# Antibody variants against a cytosolic protein from Sporosarcina

The target, a cytosolic protein from Sporosarcina: MNEFYDVLQLLKKFGVIIYTGNKRQDSIVMESEVKELYDHQFIDKQTYLQALLVLRREINKNDVR

The starting antibody Fv: VH: QVQLVQSGAEVKKPGSSVKVSCKASGYTFTNYEMNWVRQAPGQGLEYLGIIDPIAGDTNYNEKFKGRVTITADKSTSTAYMELSSLRSEDTAVYYCARSWDLMTLVDLAFDVWGQGTMVTVSS VL: DVVMTQSPLSLPVTLGQPASISCRSSQSLLNSNGNNQLYWFQQRPGQSPRRLIYQASKRSSGVPDRFSGSGSGTDFTLKISRVEAEDVGVYYCMQILQLPTTFGQGTKLEIK

Computed backbone of the complex, before any changes:
Amino acid sequence: MNEFYDVLQLLKKFGVIIYTGNKRQDSIVMESEVKELYDHQFIDKQTYLQALLVLRREINKNDVR
Amino acid sequence: QVQLVQSGAEVKKPGSSVKVSCKASGYTFTNYEMNWVRQAPGQGLEYLGIIDPIAGDTNYNEKFKGRVTITADKSTSTAYMELSSLRSEDTAVYYCARSWDLMTLVDLAFDVWGQGTMVTVSS
Amino acid sequence: DVVMTQSPLSLPVTLGQPASISCRSSQSLLNSNGNNQLYWFQQRPGQSPRRLIYQASKRSSGVPDRFSGSGSGTDFTLKISRVEAEDVGVYYCMQILQLPTTFGQGTKLEIK
């Protein structure tokens, strides 16, 4: 789990498709969906935290400017 | 020099609420999740819940459904646990403990504990 | 919830002798990276718990090498090669694979 598309594939595996045309906005929505998978025990803590780290890096790429 | 320092002992009446604080020092507070655990006198450890201090996301043990609230104040590096509708069975030492470095994903869960806060519920 | 079962619950030991504590989980504690999410804690009388072992077998900093952890999946063991007087207390196993985090009942270690 190293990049944005890995998280997208994880969500797709569970029938969750996210596309707003904006990676930052998509990443915010994806964080909520990944948490839902973790809370319902479909993914473990390690997988959840790896996805969370990737998504938060994507959200923060555009905070400075 | 990583420390978790908790608020002092409390004596409460049944039906009231208690709010225990846990102040972190010696590390970046928002890099770690914070957990709460309790221990009734002479008994084992019981998990209450966890908070991610960046997003404020929580997860609570269903056993305490609707009675526990965990919060964090990033500006003071302090986590809080509030337990409402207190009963005598809630008499326990309450601990905070940090887990998971959210920035490096290092699995050093529960490596640092607070000193504990005795909460006594009596009429 | 993942149920954690310790045995024995009471462990009287002669000074200088080995001690062994078993912990069994109701389901595998292996995570997606192949690491066991099983932890061991020591609680001396009147103190907060202290982490001894993380990920089943890794010794925390400052923990004497007479403490060792082993096991995988559902069956885990904490061993003390030579019990010292300072080892008196209660020992807990804990899993963090799934919320809620759960603990074993505790094993009270005493010197005979």
């Amino acid at each position: 789990m190293n990049e944005f598309y890995d998280v997208l594939q994880l969500l797709k595996k569970f029938g969750v498709i996210i596309y707003t045309g904006n990676k930052r906005q998509d990443s915010i929505v994806m964080e909520s969906e990944v948490k839902e998978l973790y809370d319902h025990q479909f993914i473990d803590k390690q997988t959840y935290l790896q996805a969370l780290l990737v998504l938060r890096r994507e959200i923060n790429k555009n905070d400075v400017r | 020099q990583v420390q978790l320092v908790q608020s002092g002992a409390e004596v409460k009446k049944p039906g009231s609420s208690v709010k225990v604080s846990c102040k972190a020092s010696g590390y970046t507070f928002t890099n770690y999740e914070m957990n709460w655990v309790r221990q009734a006198p002479g008994q084992g450890l019981e998990y209450l819940g966890i908070i991610d201090p960046i997003a404020g996301d929580t997860n609570y043990n269903e056993k305490f459904k609707g009675r526990v609230t965990i919060t964090a104040d990033k500006s003071t590096s302090t986590a809080y646990m509030e337990l409402s509708s207190l009963r005598s069975e809630d008499t326990a030492v309450y601990y905070c403990a940090r887990s998971w470095d959210l920035m490096t994903l290092v699995d050093l869960a529960f490596d640092v504990w607070g000193q504990g806060t005795m909460v006594t519920v009596s009429s | 919830d993942v149920v954690m079962t310790q045995s024995p619950l009471s462990l009287p030991v002669t000074l200088g002798q080995p001690a062994s504590i078993s912990c069994r989980s109701s389901q595998s504690l292996l995570n997606s990276n192949g690491n066991n999410q099983l932890y061991w804690f020591q609680q001396r009388p009147g103190q907060s718990p202290r982490r001894l072992i993380y990920q089943a077998s890794k010794r925390s900093s400052g923990v004497p090498d007479r403490f060792s952890g082993s096991g995988s999946g559902t069956d885990f063991t904490l061993k003390i090669s030579r019990v010292e007087a300072e080892d008196v207390g209660v020992y807990y196993c804990m899993q963090i694979l799934q919320l809620p985090t759960t603990f074993g009942q505790g094993t009270k270690l005493e010197i005979k």

The site consists of two helical stretches and the loop between them, which includes target Gln41 to Asp44. The first stretch presents Glu31, Lys35, Tyr38 and Asp39; the second presents Lys45, a hydrophobic patch at Leu49 and Leu53, and Arg56.

Antibody residues are marked HC (heavy chain) or LC (light chain) and numbered sequentially along each chain; unmarked residues belong to the target. All structures and binding outcomes here are computed, not measured. Each variant is built on the running best and compared with it, beginning with the starting design.

## Contacts around the antibody's binding loops

Q: LC Leu99 rests against target Tyr38, and its backbone hydrogen-bonds to Gln41. What happens with serine in place of LC Leu99?

A: Predicted binding is reduced, and the mutation is dropped. The variant has no reliable modelled pose. In this background, losing leucine's cover over the aromatic ring may be the cost.

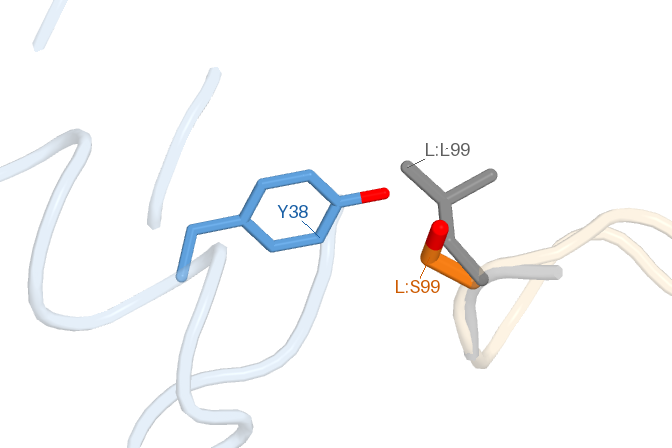
Serine in place of LC Leu99 near target Tyr38, with the old side chain gray, the new one orange and target residues blue. Each close-up shows one of several predicted models, with close polar atoms joined by dashes; only those that persist from model to model count as bonds in the text.

Q: HC Met103 only grazes target Leu53. What does glycine in place of HC Met103 do?

A: It is predicted to be harmful, and the new contacts are uncertain. So light a contact explains little, though glycine may make CDR-H3 too flexible.

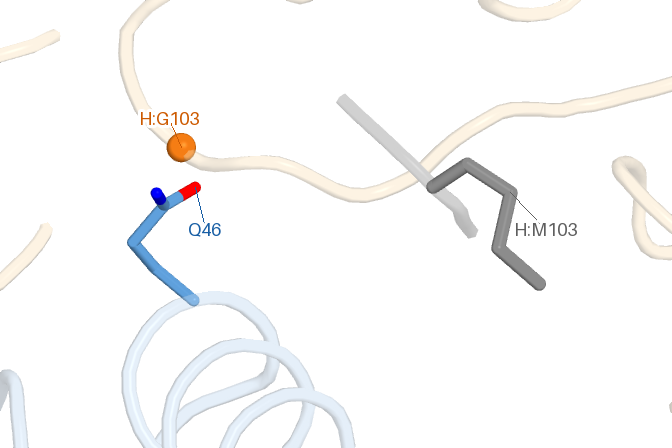
Glycine in place of HC Met103, laid onto the earlier design's pose, with target Gln46.

Q: HC Ile54 lies against target Arg56. How does glutamine in place of HC Ile54 fare?

A: Computed binding goes down, and the antibody cannot be placed with confidence. A branched hydrocarbon may suit arginine's nonpolar stem better than a flexible amide does.

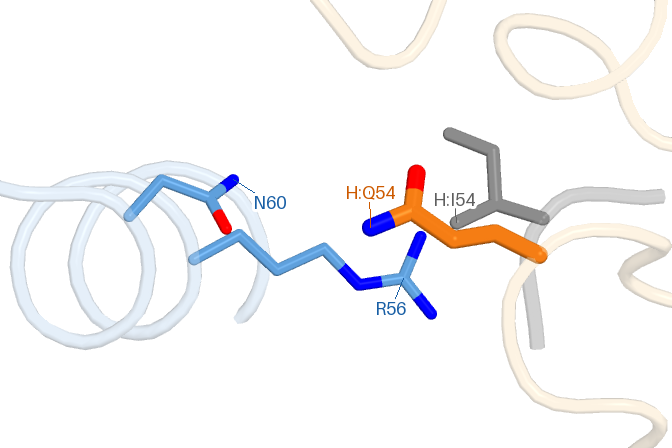
Glutamine in place of HC Ile54, with target Arg56 and Asn60.

Q: LC Leu97 brushes target Asp44 and Lys45. What about arginine in place of LC Leu97?

A: The modelled interaction gets weaker, with no dependable pose to inspect. Arginine could pair with the aspartate, but its length and charge may sit badly beside the lysine.

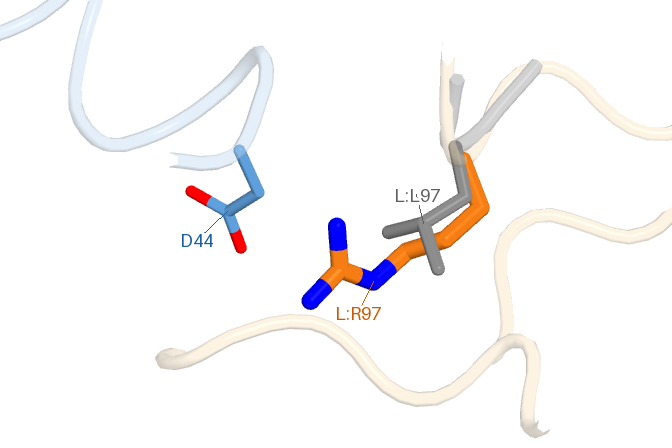
Arginine in place of LC Leu97, laid onto the earlier design's pose, with target Asp44.

Q: LC Ser32 hydrogen-bonds to target Asp44 and Thr47, and its backbone also bonds to Asp44. What follows from arginine in place of LC Ser32?

A: Predicted binding is weaker, and the pose is uncertain. A long side chain probably cannot reproduce the close bonds of a small hydroxyl.

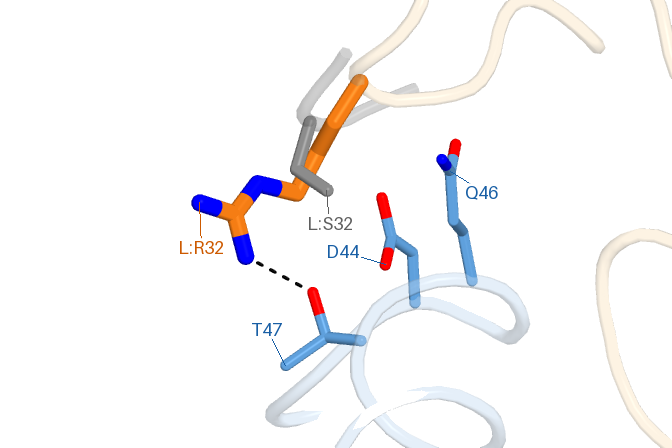
Arginine in place of LC Ser32, with target Asp44, Gln46 and Thr47.

Q: HC Thr58 lightly contacts target Lys35, while HC Leu102 leans on Leu49. What happens with tyrosine in place of HC Thr58 and glutamine in place of HC Leu102?

A: The pair is predicted to be harmful and yields no trustworthy pose. An amide may fit the hydrophobic patch poorly, but neither mutation is tested alone.

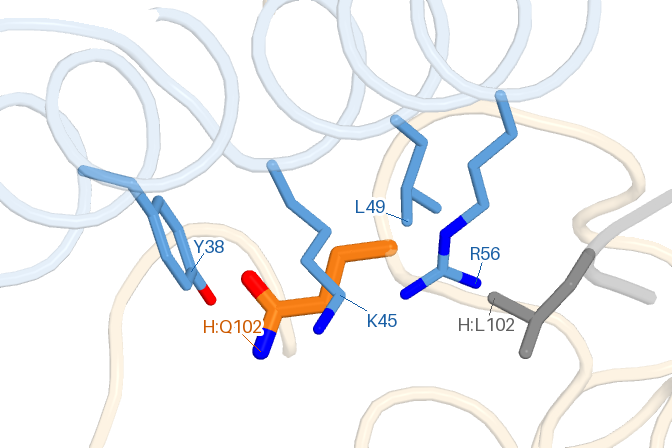
Glutamine in place of HC Leu102, laid onto the earlier design's pose, with target Tyr38, Lys45, Leu49 and Arg56.

Q: HC Asp57 touches target Lys35 and lies near the like-charged Glu31. What does glutamate in place of HC Asp57 do?

A: Predicted binding is reduced, leaving the starting design as the running best. The contacts are unresolved, but the longer acid might reach closer to Glu31 and be repelled.

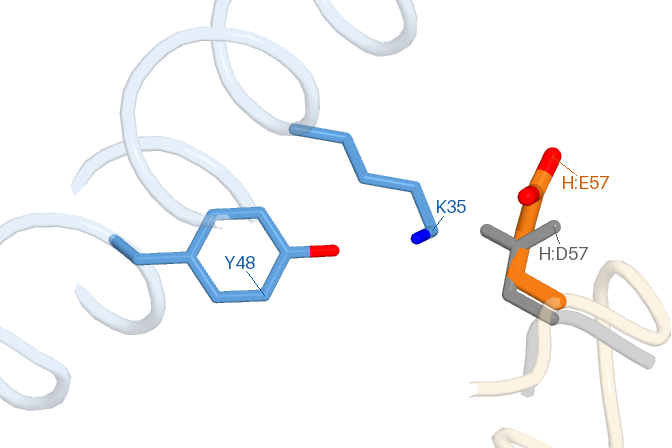
Glutamate in place of HC Asp57, with target Lys35 and Tyr48.

## Target Lys45 and the neighbouring loop

Q: HC Ser99, in CDR-H3, has no consistent target contact. How does aspartate in place of HC Ser99 fare?

A: Predicted binding is improved, and this becomes the running best. The aspartate forms a salt bridge with target Lys45, while HC Glu33 loses its own. HC Leu102 also gains contact with Leu52, and LC Gln98 with Gln41. The new acid may be a better-placed partner for the lysine.

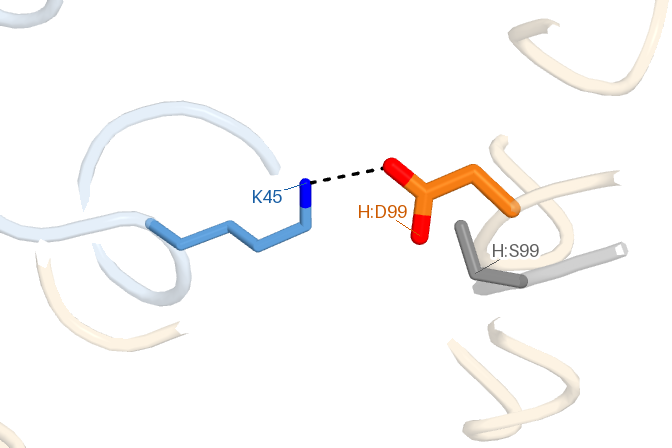
Aspartate in place of HC Ser99, with target Lys45.

Q: LC Pro100, in CDR-L3, makes no lasting contact with the target. What about threonine in place of LC Pro100?

A: Predicted binding is much stronger, and the mutation is carried forward. Threonine has no steady contact either, but the LC Leu97 backbone now hydrogen-bonds to the target Lys45 backbone, and the LC Gln98 backbone to Tyr38. HC Asn59 replaces the HC Thr58 backbone in bonding to Lys35, and the packing just gained at Leu52 and Gln41 disappears. Removing proline's constraint plausibly lets CDR-L3 settle against the target.

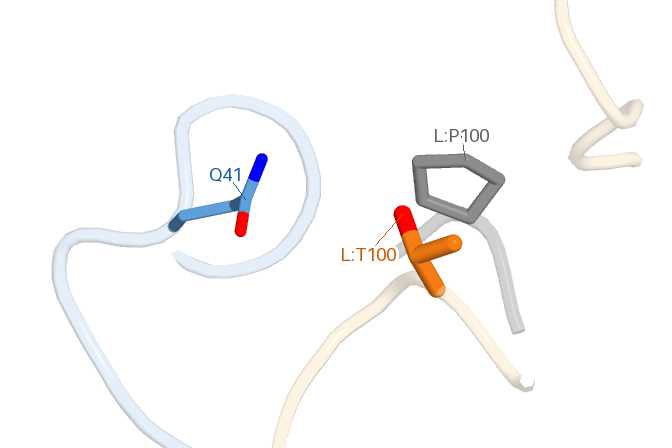
Threonine in place of LC Pro100, with target Gln41.

Q: HC Asp52 forms a salt bridge with target Arg56. LC Gln98 bonds to Tyr38 and the Gln41 backbone, and touches Asp44. What happens with threonine in place of HC Asp52 and tyrosine in place of LC Gln98?

A: Computed binding goes down sharply, so neither is kept. The tyrosine lies against Gln41, Ile43 and Asp44, but the threonine has no stable contact. HC Ile54 leaves Arg56 and HC Asn59 loses its bond to Asp39, although HC Glu33 and HC Asp57 gain salt bridges to Lys45 and Lys35, respectively. Losing the Arg56 charge pair is a likely cause, though it is not isolated.

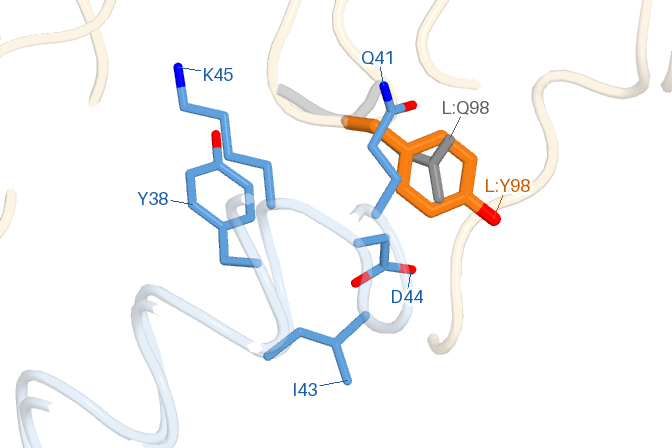
Tyrosine in place of LC Gln98, with target Tyr38, Gln41, Ile43, Asp44 and Lys45.

Q: LC Leu99 now sits against target Tyr38, Asp39 and Gln41. What does tyrosine in place of LC Leu99 do?

A: The modelled interaction gets weaker, and leucine stays. Tyrosine touches the same residues and LC Gln98 gains packing against Gln41, so the contacts do not explain the decline.

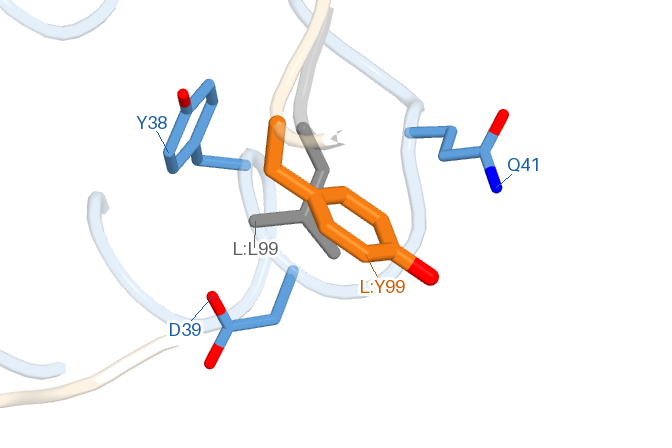
Tyrosine in place of LC Leu99, with target Tyr38, Asp39 and Gln41.

Q: LC Gln98 still bonds to target Tyr38 and Gln41 and touches Asp44. How does methionine in place of LC Gln98 fare?

A: It is predicted to be helpful and joins the running best. Methionine lies along Gln41, Ile43 and Asp44, suggesting that flexible nonpolar packing outweighs the amide's hydrogen bond. Tyrosine reaches the same residues, which hints, without proving, that its variant suffers from losing HC Asp52.

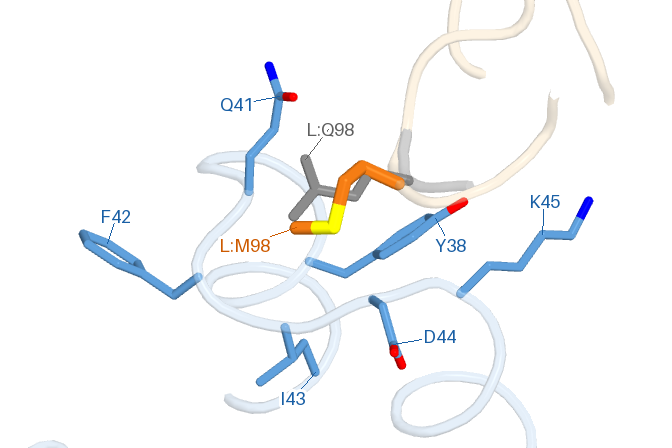
Methionine in place of LC Gln98, with target Tyr38, Gln41, Phe42, Ile43, Asp44 and Lys45.

## The helices flanking the loop

Q: LC Asn33 rests on target Gln46. What follows from serine in place of LC Asn33?

A: Predicted binding is essentially unchanged, and the mutation is not kept. Serine only skims Gln46 and Gln50, while LC Asn35 gains a hydrogen bond to Gln46 that may compensate.

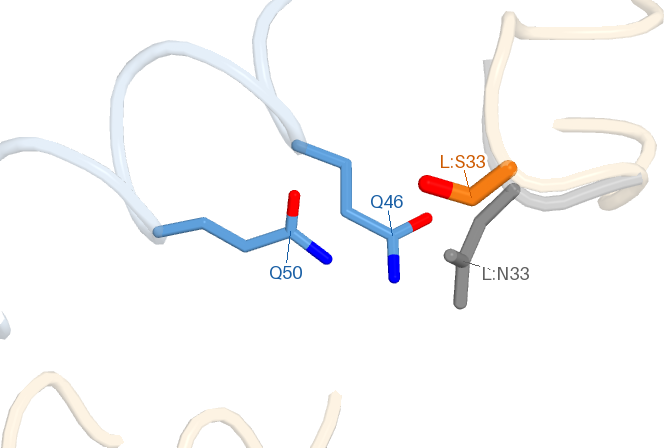
Serine in place of LC Asn33, with target Gln46 and Gln50.

Q: LC Ile96 contacts target Lys45, and LC Leu99 contacts Tyr38, Asp39 and Gln41. What happens with aspartate in place of LC Ile96 and serine in place of LC Leu99?

A: Computed binding goes up, and both are carried forward. The aspartate keeps the Lys45 contact and adds a salt bridge. The serine touches Tyr38 and hydrogen-bonds to the Tyr38 and Asp39 backbones. Elsewhere, HC Thr58 regains its backbone bond to Lys35, HC Asp52 nears the like-charged Glu31, and LC Asn31 loses a bond to Gln46.

The same serine alone reduces predicted binding in the starting design. Either the altered loop now accommodates it or the aspartate outweighs its cost; this variant cannot tell which.

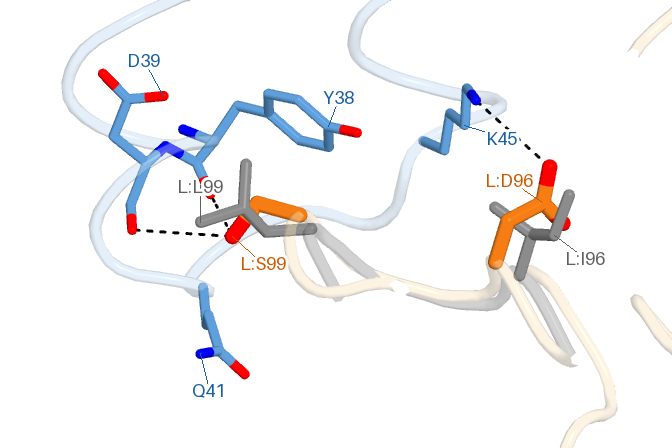
Aspartate in place of LC Ile96 and serine in place of LC Leu99, with target Tyr38, Asp39, Gln41 and Lys45.

Q: HC Leu105 covers target Leu49, Gln50 and Leu53, while LC Thr100 just reaches Gln41. What about arginine in place of HC Leu105 and leucine in place of LC Thr100?

A: Predicted binding is weaker, and the running best stands. Arginine bonds to Gln50 and still touches Leu53, but leaves Leu49 and approaches the positive Arg57. The new leucine hardly contacts Gln41, and LC Asn31 settles against Gln46. Repulsion and lost hydrophobic cover are plausible causes, though either mutation could contribute.

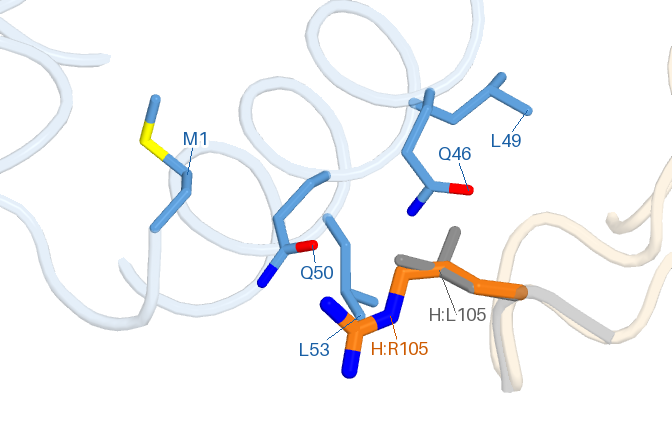
Arginine in place of HC Leu105, with target Met1, Gln46, Leu49, Gln50 and Leu53.

Q: LC Asn31 makes glancing contact with target Asp44 and Gln46. What does threonine in place of LC Asn31 do?

A: It is predicted to be harmful and is dropped. Threonine packs against Gln46 and hydrogen-bonds to it, and LC Asn35 also gains a bond there. These added contacts leave the result unexplained.

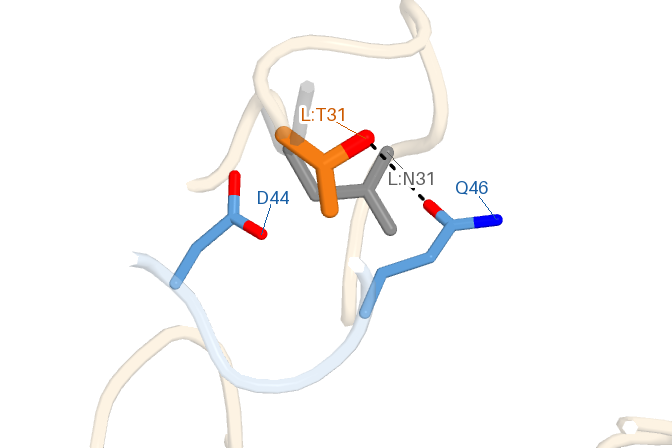
Threonine in place of LC Asn31, with target Asp44 and Gln46.

## The whole interface

The overall best design carries HC Asp99 with LC Asp96, LC Met98, LC Ser99 and LC Thr100. Its modelled pose is confident, and its predicted binding is much stronger than the starting design's.

Its sequence: VH: QVQLVQSGAEVKKPGSSVKVSCKASGYTFTNYEMNWVRQAPGQGLEYLGIIDPIAGDTNYNEKFKGRVTITADKSTSTAYMELSSLRSEDTAVYYCARDWDLMTLVDLAFDVWGQGTMVTVSS VL: DVVMTQSPLSLPVTLGQPASISCRSSQSLLNSNGNNQLYWFQQRPGQSPRRLIYQASKRSSGVPDRFSGSGSGTDFTLKISRVEAEDVGVYYCMQDLMSTTTFGQGTKLEIK

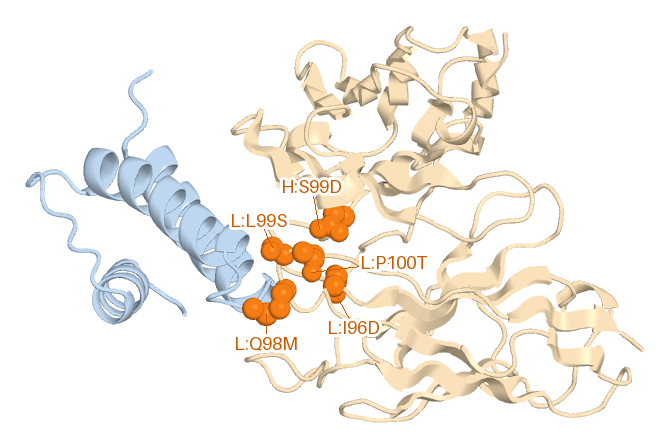
The final complex, with the target pale blue, the antibody pale orange and side chains that differ from the start as orange spheres.

The predictions favor acids facing the target's positive charges: HC Asp99 and probably LC Asp96 at Lys45, and HC Asp52 at Arg56. They favor nonpolar packing from HC Ile54 at Arg56, HC Trp100 and HC Leu105 around Leu49, and LC Met98 along the target loop. A small hydroxyl suits LC position 32, and threonine is strongly preferred to proline at LC position 100, apparently for the backbone bonds it allows nearby. Serine at LC position 99 is supported only in combination.

They argue against arginine at LC positions 32 and 97, tyrosine at LC position 99, threonine at LC position 31, glycine at HC position 103, glutamine at HC position 54 and a longer acid at HC position 57. Less certainly, they disfavor polar or positive side chains over the target's Leu49 and Leu53 patch.